Designing a minibinder against a bacterial DUF2200 family protein

The target, a bacterial DUF2200 family protein (possibly one domain of it): MDRNGRIYDTAFADVYPLYVAKAERKGHTRAEVDTVITWLTGYDDARLADHLAARTSFRDFFAAAELNPRASLVTGVICGVRIEELDDELMQQIRRLDKLVDEVARGRAMSKVLREG

The starting minibinder: GLSEEELEKKREELLEEVREELRVVFEHQGISEEFLDKLMDKIENRDFKGMMELAESHPKRPIVYHAVEFLGGDIMKLIFGVELYEKYEAELFQ

Folding the sequences together gives this model.
């Protein structure tokens, strides 16, 4: 069974606290986490809040997104996999988000996290 | 380098960090403190296989797996030690 497919039907709101907790324990903020989420997905803060309140699944969360044109620059290894080698587009975007949050928690400059230079 | 005492203190601090990060998501999901304790026992005893088997056994395994994978760098340090952490970090952030 593909365990990656099982996260797709999970509410994004059920994982979001893990992202915030990781960043905050390293001295970073929920606002920084929200910044990378909104950067990646094209949502504004109001739309992100709506998805959290509605308990939108990961599948629907990313299906409704207008992904940042620079999302493909989010590459490398996260969670034991190399992002650019993933065949499943939904899992690829989930791992891009995981990578961005990890970079915030590690204190990488936000301009570099957002691939802006 | 670091004395045996200093390494053990760093390890205890990291164990507590991982436990607290998992508790946040597990409490939100209604995953019991007993399950968290069992999962942390596997990590503390360096039992990678047991940890993964325990995670697979849970009815909410998609969340459990995702949390374990997201915290994977810290968990690898706890199970395999500082040498693996340095190797893992070099591979991720070069």
């Amino acid at each position: 069974m593909d365990r990656n497919g099982r996260i797709y039907d999970t509410a994004f709101a059920d994982v979001y606290p893990l992202y915030v907790a990781k960043a905050e324990r390293k001295g970073h903020t929920r606002a920084e986490v929200d910044t990378v989420i909104t950067w990646l997905t094209g949502y504004d803060d109001a739309r992100l809040a709506d998805h959290l309140a509605a308990r939108t699944s990961f599948r629907d969360f990313f299906a409704a997104a207008e992904l940042n044109p620079r999302a493909s620059l989010v590459t490398g290894v996260i969670c034991g996999v190399r992002i650019e080698e993933l065949d499943d587009e939904l899992m690829q975007q989930i791992r891009r988000l995981d990578k961005l949050v990890d970079e915030v928690a590690r204190g990488r400059a936000m301009s570099k996290v957002l691939r802006e230079g | 380098g670091l004395s045996e005492e200093e390494l053990e203190k760093k390890r205890e601090e990291l164990l507590e960090e991982v436990r607290e990060e998992l508790r946040v998501v597990f409490e939100h999901q209604g995953i019991s403190e007993e399950f968290l304790d069992k999962l942390m026992d596997k990590i503390e005893n360096r039992d990678f296989k047991g940890m993964m088997e325990l995670a697979e056994s849970h009815p909410k395994r998609p969340i459990v797996y995702h949390a374990v994978e997201f915290l994977g760098g810290d968990i690898m340090k706890l199970i395999f030690g500082v040498e693996l952490y340095e190797k893992y970090e070099a591979e991720l952030f070069q």

All structures and binding effects here are inferred by computation, not observed in experiments.

1. Would swapping the starting design, our first reference, for the F93W variant improve binding? Prediction: No, it's a lateral change. Binder F93 sits in a loop with no steady target contact, and the larger tryptophan only grazes target R106. Elsewhere, binder E69 loses its salt bridge to target R3. The reference stays as it is.

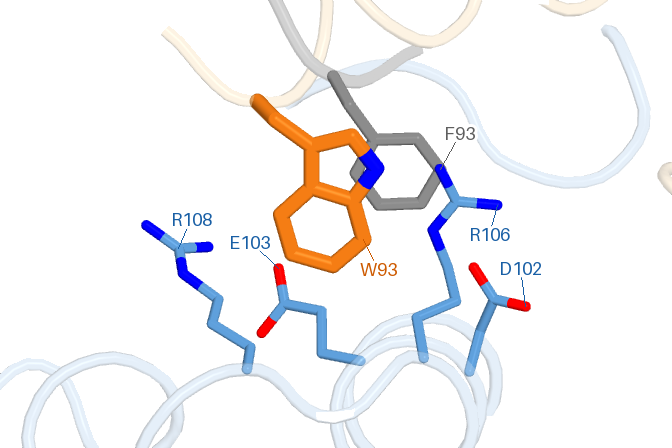
F93W with target D102, E103, R106 and R108, showing the old side chain in gray, the new one in orange and target residues in blue. These views use one predicted model apiece and draw its polar contacts as dashes; some don't hold up in repeat predictions, and the text doesn't count them.

2. Any binding penalty from H66Y+E69D? Prediction: None, and no bonus either. Both positions lie on binder helix 4. Like histidine, tyrosine rests against target I7 and hydrogen-bonds to Y19 and D98, and it also reaches target V15, L18 and I94. The shorter aspartate keeps the salt bridge to target R95 but loses R3 and C79. Gains and losses may cancel, or neither may matter much. The pair is set aside.

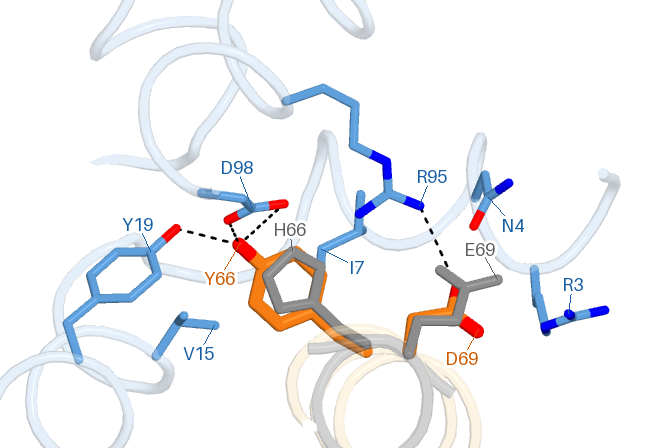
H66Y+E69D with target R3, N4, I7, V15, Y19, R95 and D98.

3. If the reference acquires H28W+E69M, which way would binding move? Prediction: Probably nowhere; it stays flat. On binder helix 1, tryptophan leans on target P17 just as histidine does. Methionine keeps the contact with target C79 but, being uncharged, gives up the salt bridges to R3 and R95. Those bridges may be dispensable, unless the tryptophan is compensating. Neither mutation is kept.

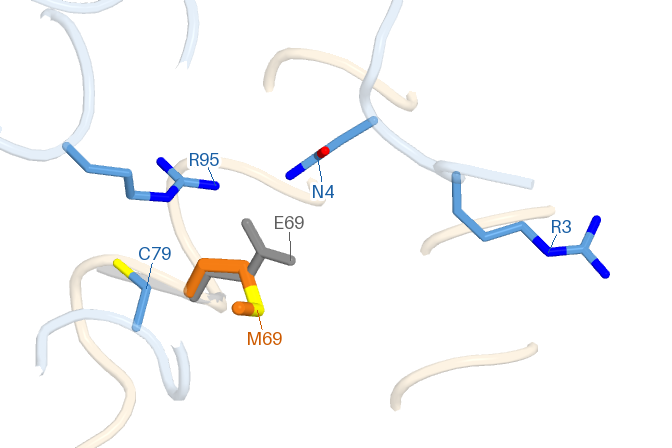
E69M with target R3, N4, C79 and R95.

4. Would the E17I variant improve on the reference? Prediction: No, a setback. Binder E17, on helix 1, forms a salt bridge with target K26, which isoleucine cannot do. The variant cannot be placed reliably on the target, so its contacts are unknown, but losing the negative charge is a plausible cause. Glutamate stays.

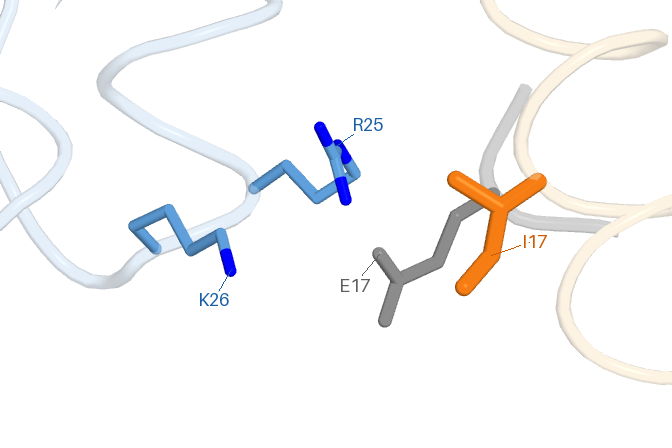
E17I with target R25 and K26.

5. Does F93E carry a binding penalty? Prediction: No, nor any bonus. Neither side chain at this loop position holds on to the target. The hydrogen bond from binder H66 to target D98 and the salt bridge from binder E69 to target R3 both drop out, at no apparent cost. With tryptophan and glutamate both tolerated, position 93 looks permissive in this reference, which is unchanged.

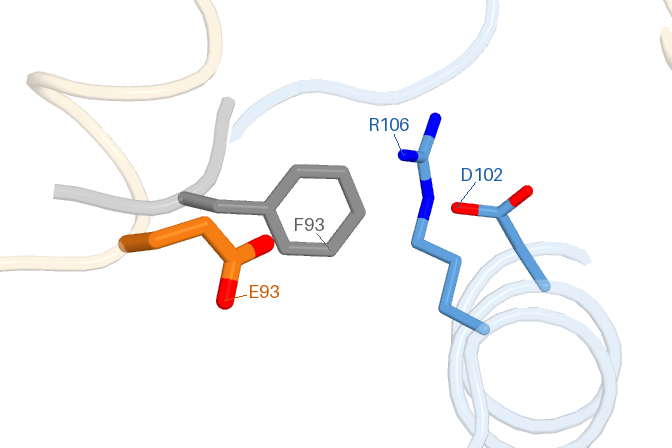
F93E with target D102 and R106.

6. Suppose the reference picks up F70I: where would binding go? Prediction: Downward, most likely. Binder F70, on helix 4, nestles among target L18, Y19, K22, D98 and V101. The variant has no dependable modelled arrangement. Isoleucine is hydrophobic too, but it is shorter and branches close to the backbone, so it probably cannot fill the space as the flat ring does. Phenylalanine remains.

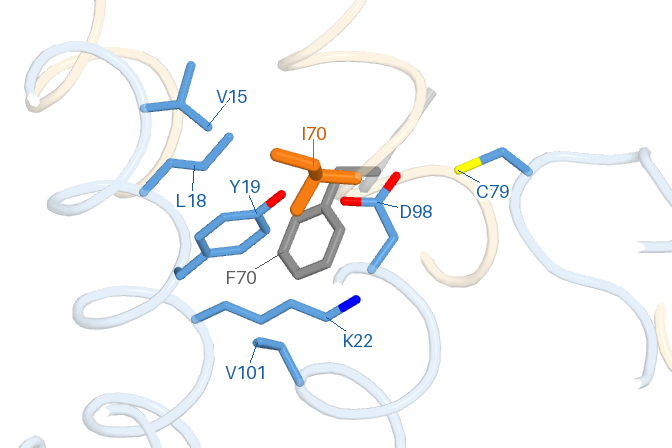
F70I with target V15, L18, Y19, K22, C79, D98 and V101.

7. Would trading the reference for Q29Y+E69W improve our hit? Prediction: No, a step back. Binder Q29, on helix 1, hydrogen-bonds to target D14, while binder E69 pairs with target R3 and R95. Bulky aromatics may crowd these polar sites, but the variant's placement is too uncertain to tell. Neither mutation can be blamed alone, and both are dropped.

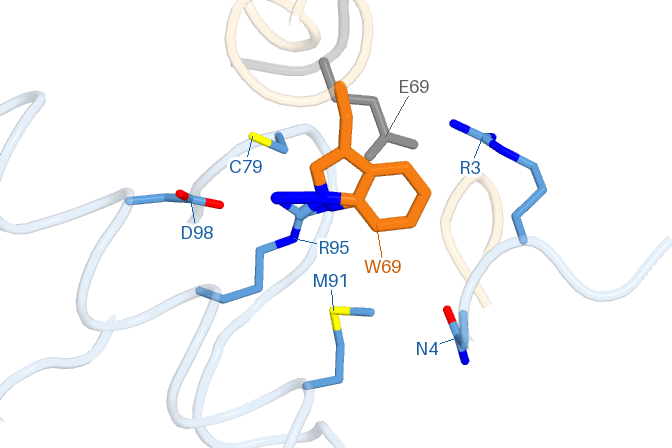
E69W with target R3, N4, C79, M91, R95 and D98.

8. Any cost to binding from F70E+Y85E? Prediction: Yes, a penalty. Binder Y85, on helix 5, has no consistent contact with the target. Glutamate at 70 would put a negative charge where the ring sat, among hydrophobic side chains and beside target D98. That makes F70E the likelier culprit, although no trustworthy complex emerges and Y85E could contribute by disturbing the binder's fold. The reference holds.

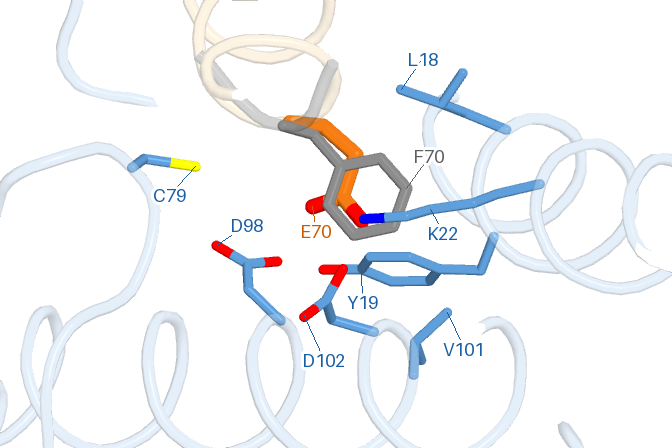
F70E with target L18, Y19, K22, C79, D98, V101 and D102.

9. With H66S+D74E added to the reference, which direction would binding take? Prediction: Most likely down. On helix 4, binder H66 touches target I7 and hydrogen-bonds to Y19 and D98, and binder D74 forms a salt bridge with target K22. Serine is probably too short to do histidine's job, whereas glutamate preserves aspartate's charge. The two effects are not separated, and the new contacts are uncertain. Neither mutation carries forward.

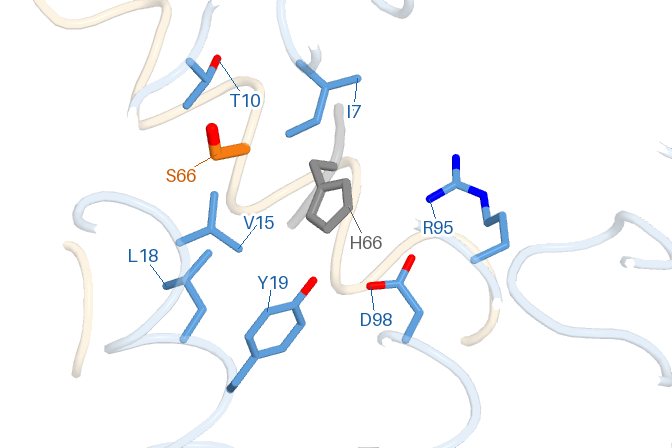
H66S with target I7, T10, V15, L18, Y19, R95 and D98.

10. Would I63H+H66Y make a better binder than the reference? Prediction: No, a setback. Binder I63, on helix 4, lies against target T10 and D14, about a turn from binder H66. The variant yields no convincing fit to inspect. Since H66Y is tolerated alongside E69D, suspicion falls on the more polar histidine at 63, or on crowding between the two new rings. The pair is dropped.

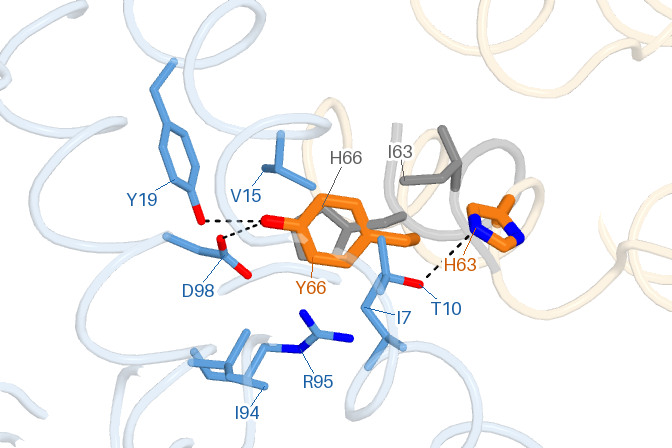
I63H+H66Y with target I7, T10, V15, Y19, I94, R95 and D98.

11. Any binding penalty from E21I+Y65F? Prediction: None; it's a large bonus. On helix 1, binder E21 lies against target K22 and R25 without forming a salt bridge, and isoleucine keeps both neighbors. Lysine and arginine have long hydrocarbon stems, which may suit a compact hydrophobic partner. On helix 4, phenylalanine lacks tyrosine's hydroxyl but still rests on target R3. Binder F93 also gains contact with target V77. The contacts change too little to explain so large a gain, and the credit belongs to the pair. This variant becomes the reference.

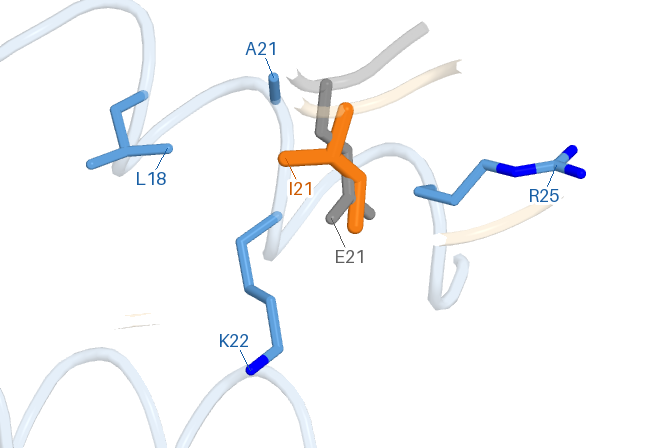
E21I with target L18, A21, K22 and R25.

12. If the reference acquires E17D, which way would binding move? Prediction: Upward, most likely. Binder E17 now touches target R25 and K26 but forms a salt bridge only with K26. Aspartate, one carbon shorter, bridges to both. Together with E17I, this suggests that the site favors a negative charge and that the shorter side chain positions it better. E17D joins the reference.

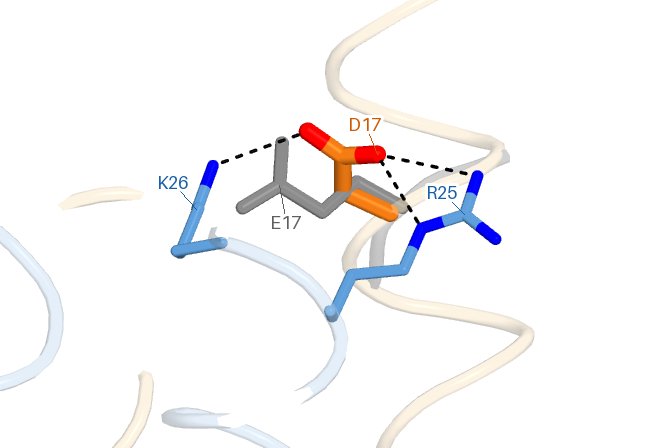
E17D with target R25 and K26.

13. Would swapping the reference for the I21Y variant improve binding? Prediction: No, a major setback. Tyrosine meets the same target residues as isoleucine: A21, K22 and R25. Over on helix 4, binder P62 shifts from target R6 to G5, and binder A67 loses touch with target L18. The larger ring may nudge the binder out of its seat, although the contacts at position 21 alone do not explain the drop. Isoleucine stays.

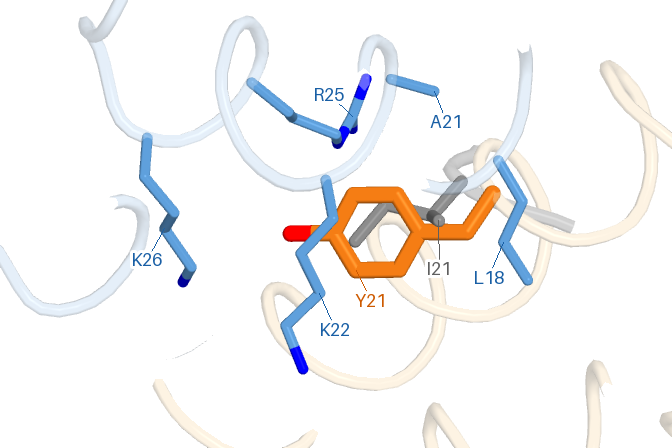
I21Y with target L18, A21, K22, R25 and K26.

14. Does E16Q carry a binding penalty? Prediction: No, and no bonus either. This helix 1 position only brushes target R25, whether it holds glutamate or neutral glutamine. Charge seems to matter little here, in contrast to binder position 17 next door. The reference is unchanged.

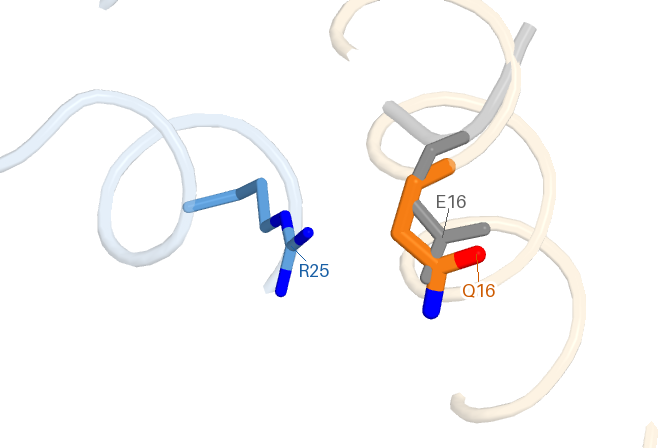
E16Q with target R25.

15. Suppose the reference picks up F70L: where would binding go? Prediction: Downward, most likely. Leucine retains contact with target L18, Y19, K22 and D98, and its backbone hydrogen-bonds to K22, but it falls short of V101. As with F70I, hydrophobicity alone seems insufficient, and the ring's reach and shape probably count. Binder F70 is retained.

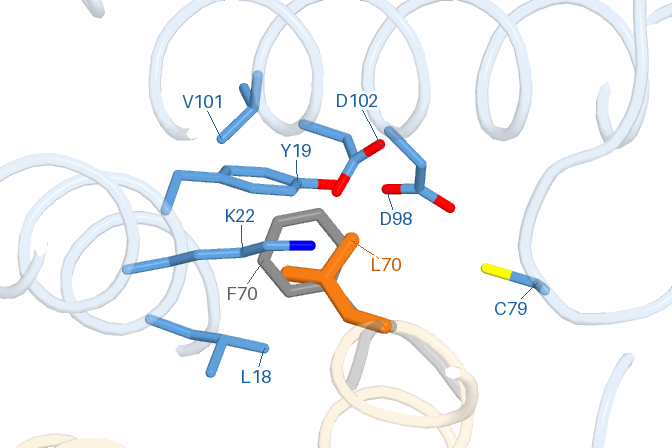
F70L with target L18, Y19, K22, C79, D98, V101 and D102.

16. Would the Q29N variant improve on the reference? Prediction: Yes, an improvement. Glutamine already hydrogen-bonds to target D14, and the shorter asparagine bonds to that residue's backbone. Neighboring binder H28 now settles against target D14 and hydrogen-bonds to both it and the backbone of A13, while binder I63 loses its D14 contact. The shorter amide may let this end of helix 1 build a fuller polar network. Q29N enters the reference.

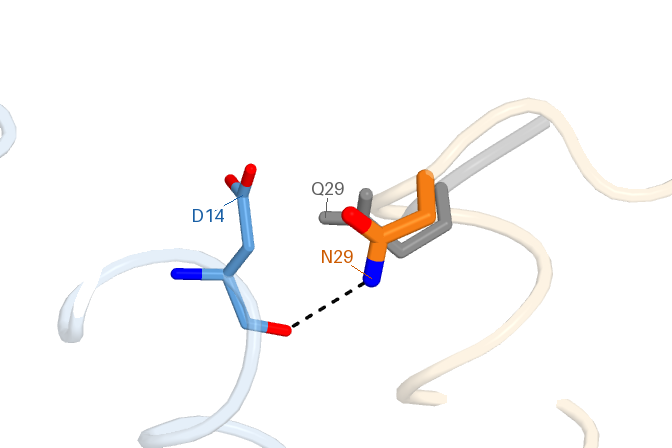
Q29N with target D14.

17. Any cost to binding from A67M? Prediction: Yes, a penalty. Binder A67, on helix 4, touches target L18, and the much longer methionine finds no additional partner. Meanwhile, a hydrogen bond that the current reference makes from the backbone of binder F70 to target K22 disappears. The extra bulk may push the helix away from an already snug fit. Alanine stays.

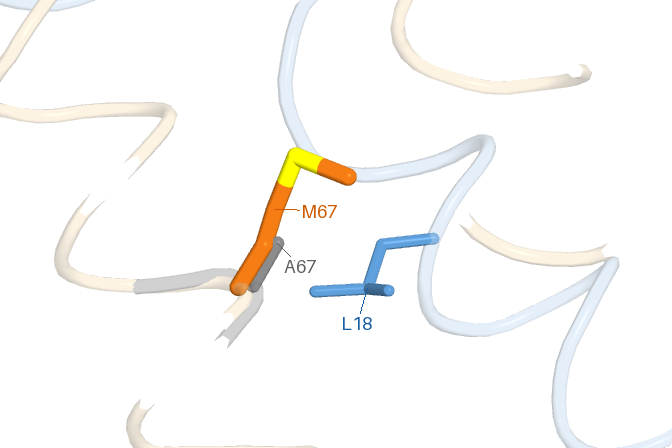
A67M with target L18.

18. With E69Q added to the reference, which direction would binding take? Prediction: Probably neither; it stays flat. Glutamine keeps the contact with target C79 and replaces the salt bridge to R95 with a hydrogen bond, so the charge appears optional. The backbone bond from binder F70 to target K22 is lost here too, which suggests that its loss alone does not explain A67M. E69Q is not adopted.

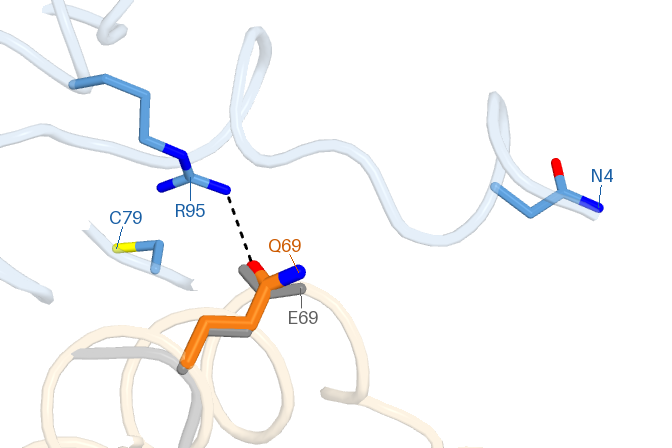
E69Q with target N4, C79 and R95.

The best design overall carries E17D+E21I+Q29N+Y65F. It is predicted to bind far better than the start, and its interface is modelled with confidence.

Its sequence: GLSEEELEKKREELLEDVREILRVVFEHNGISEEFLDKLMDKIENRDFKGMMELAESHPKRPIVFHAVEFLGGDIMKLIFGVELYEKYEAELFQ

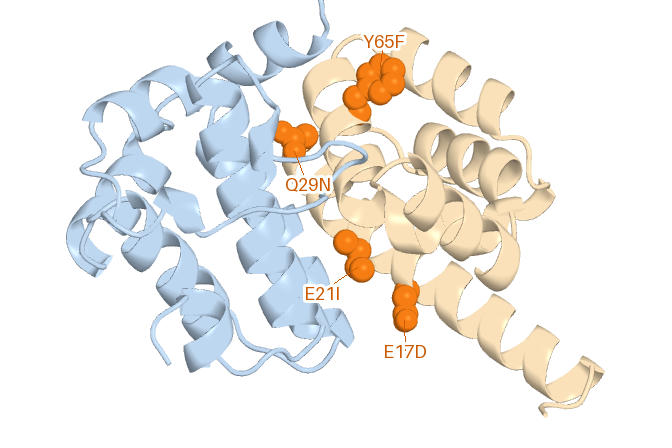
The final complex, with the target in pale blue, the binder in pale orange and the side chains of E17D+E21I+Q29N+Y65F as orange spheres.

So what does this target want from a binder? The predictions favor an interface carried by helices 1 and 4, with side chains closely matched in size to their sites. On helix 1, that means a short acid at 17 facing target R25 and K26, and a short amide at 29 working with binder H28 around target A13 and D14. They also favor isoleucine at 21, against target A21, K22 and R25, together with phenylalanine at 65 on helix 4, against target R3. The advantage of those two over the starting residues is seen only as a pair.

Elsewhere on helix 4, the predictions favor phenylalanine at 70, reaching among target L18, Y19 and V101, and a small residue at 67. Less certainly, because the evidence comes from paired mutations, they favor isoleucine at 63 and a ring at 66 that can hydrogen-bond to target Y19 and D98. Binder positions 16 and 93 look tolerant, and 69 does not seem to need its charge.

The changes to avoid, on these predictions, are replacing the acid at 17 with a hydrophobic residue, adding bulk at 21 or 67, giving up the ring at 70, and placing large aromatics at 29 and 69 together.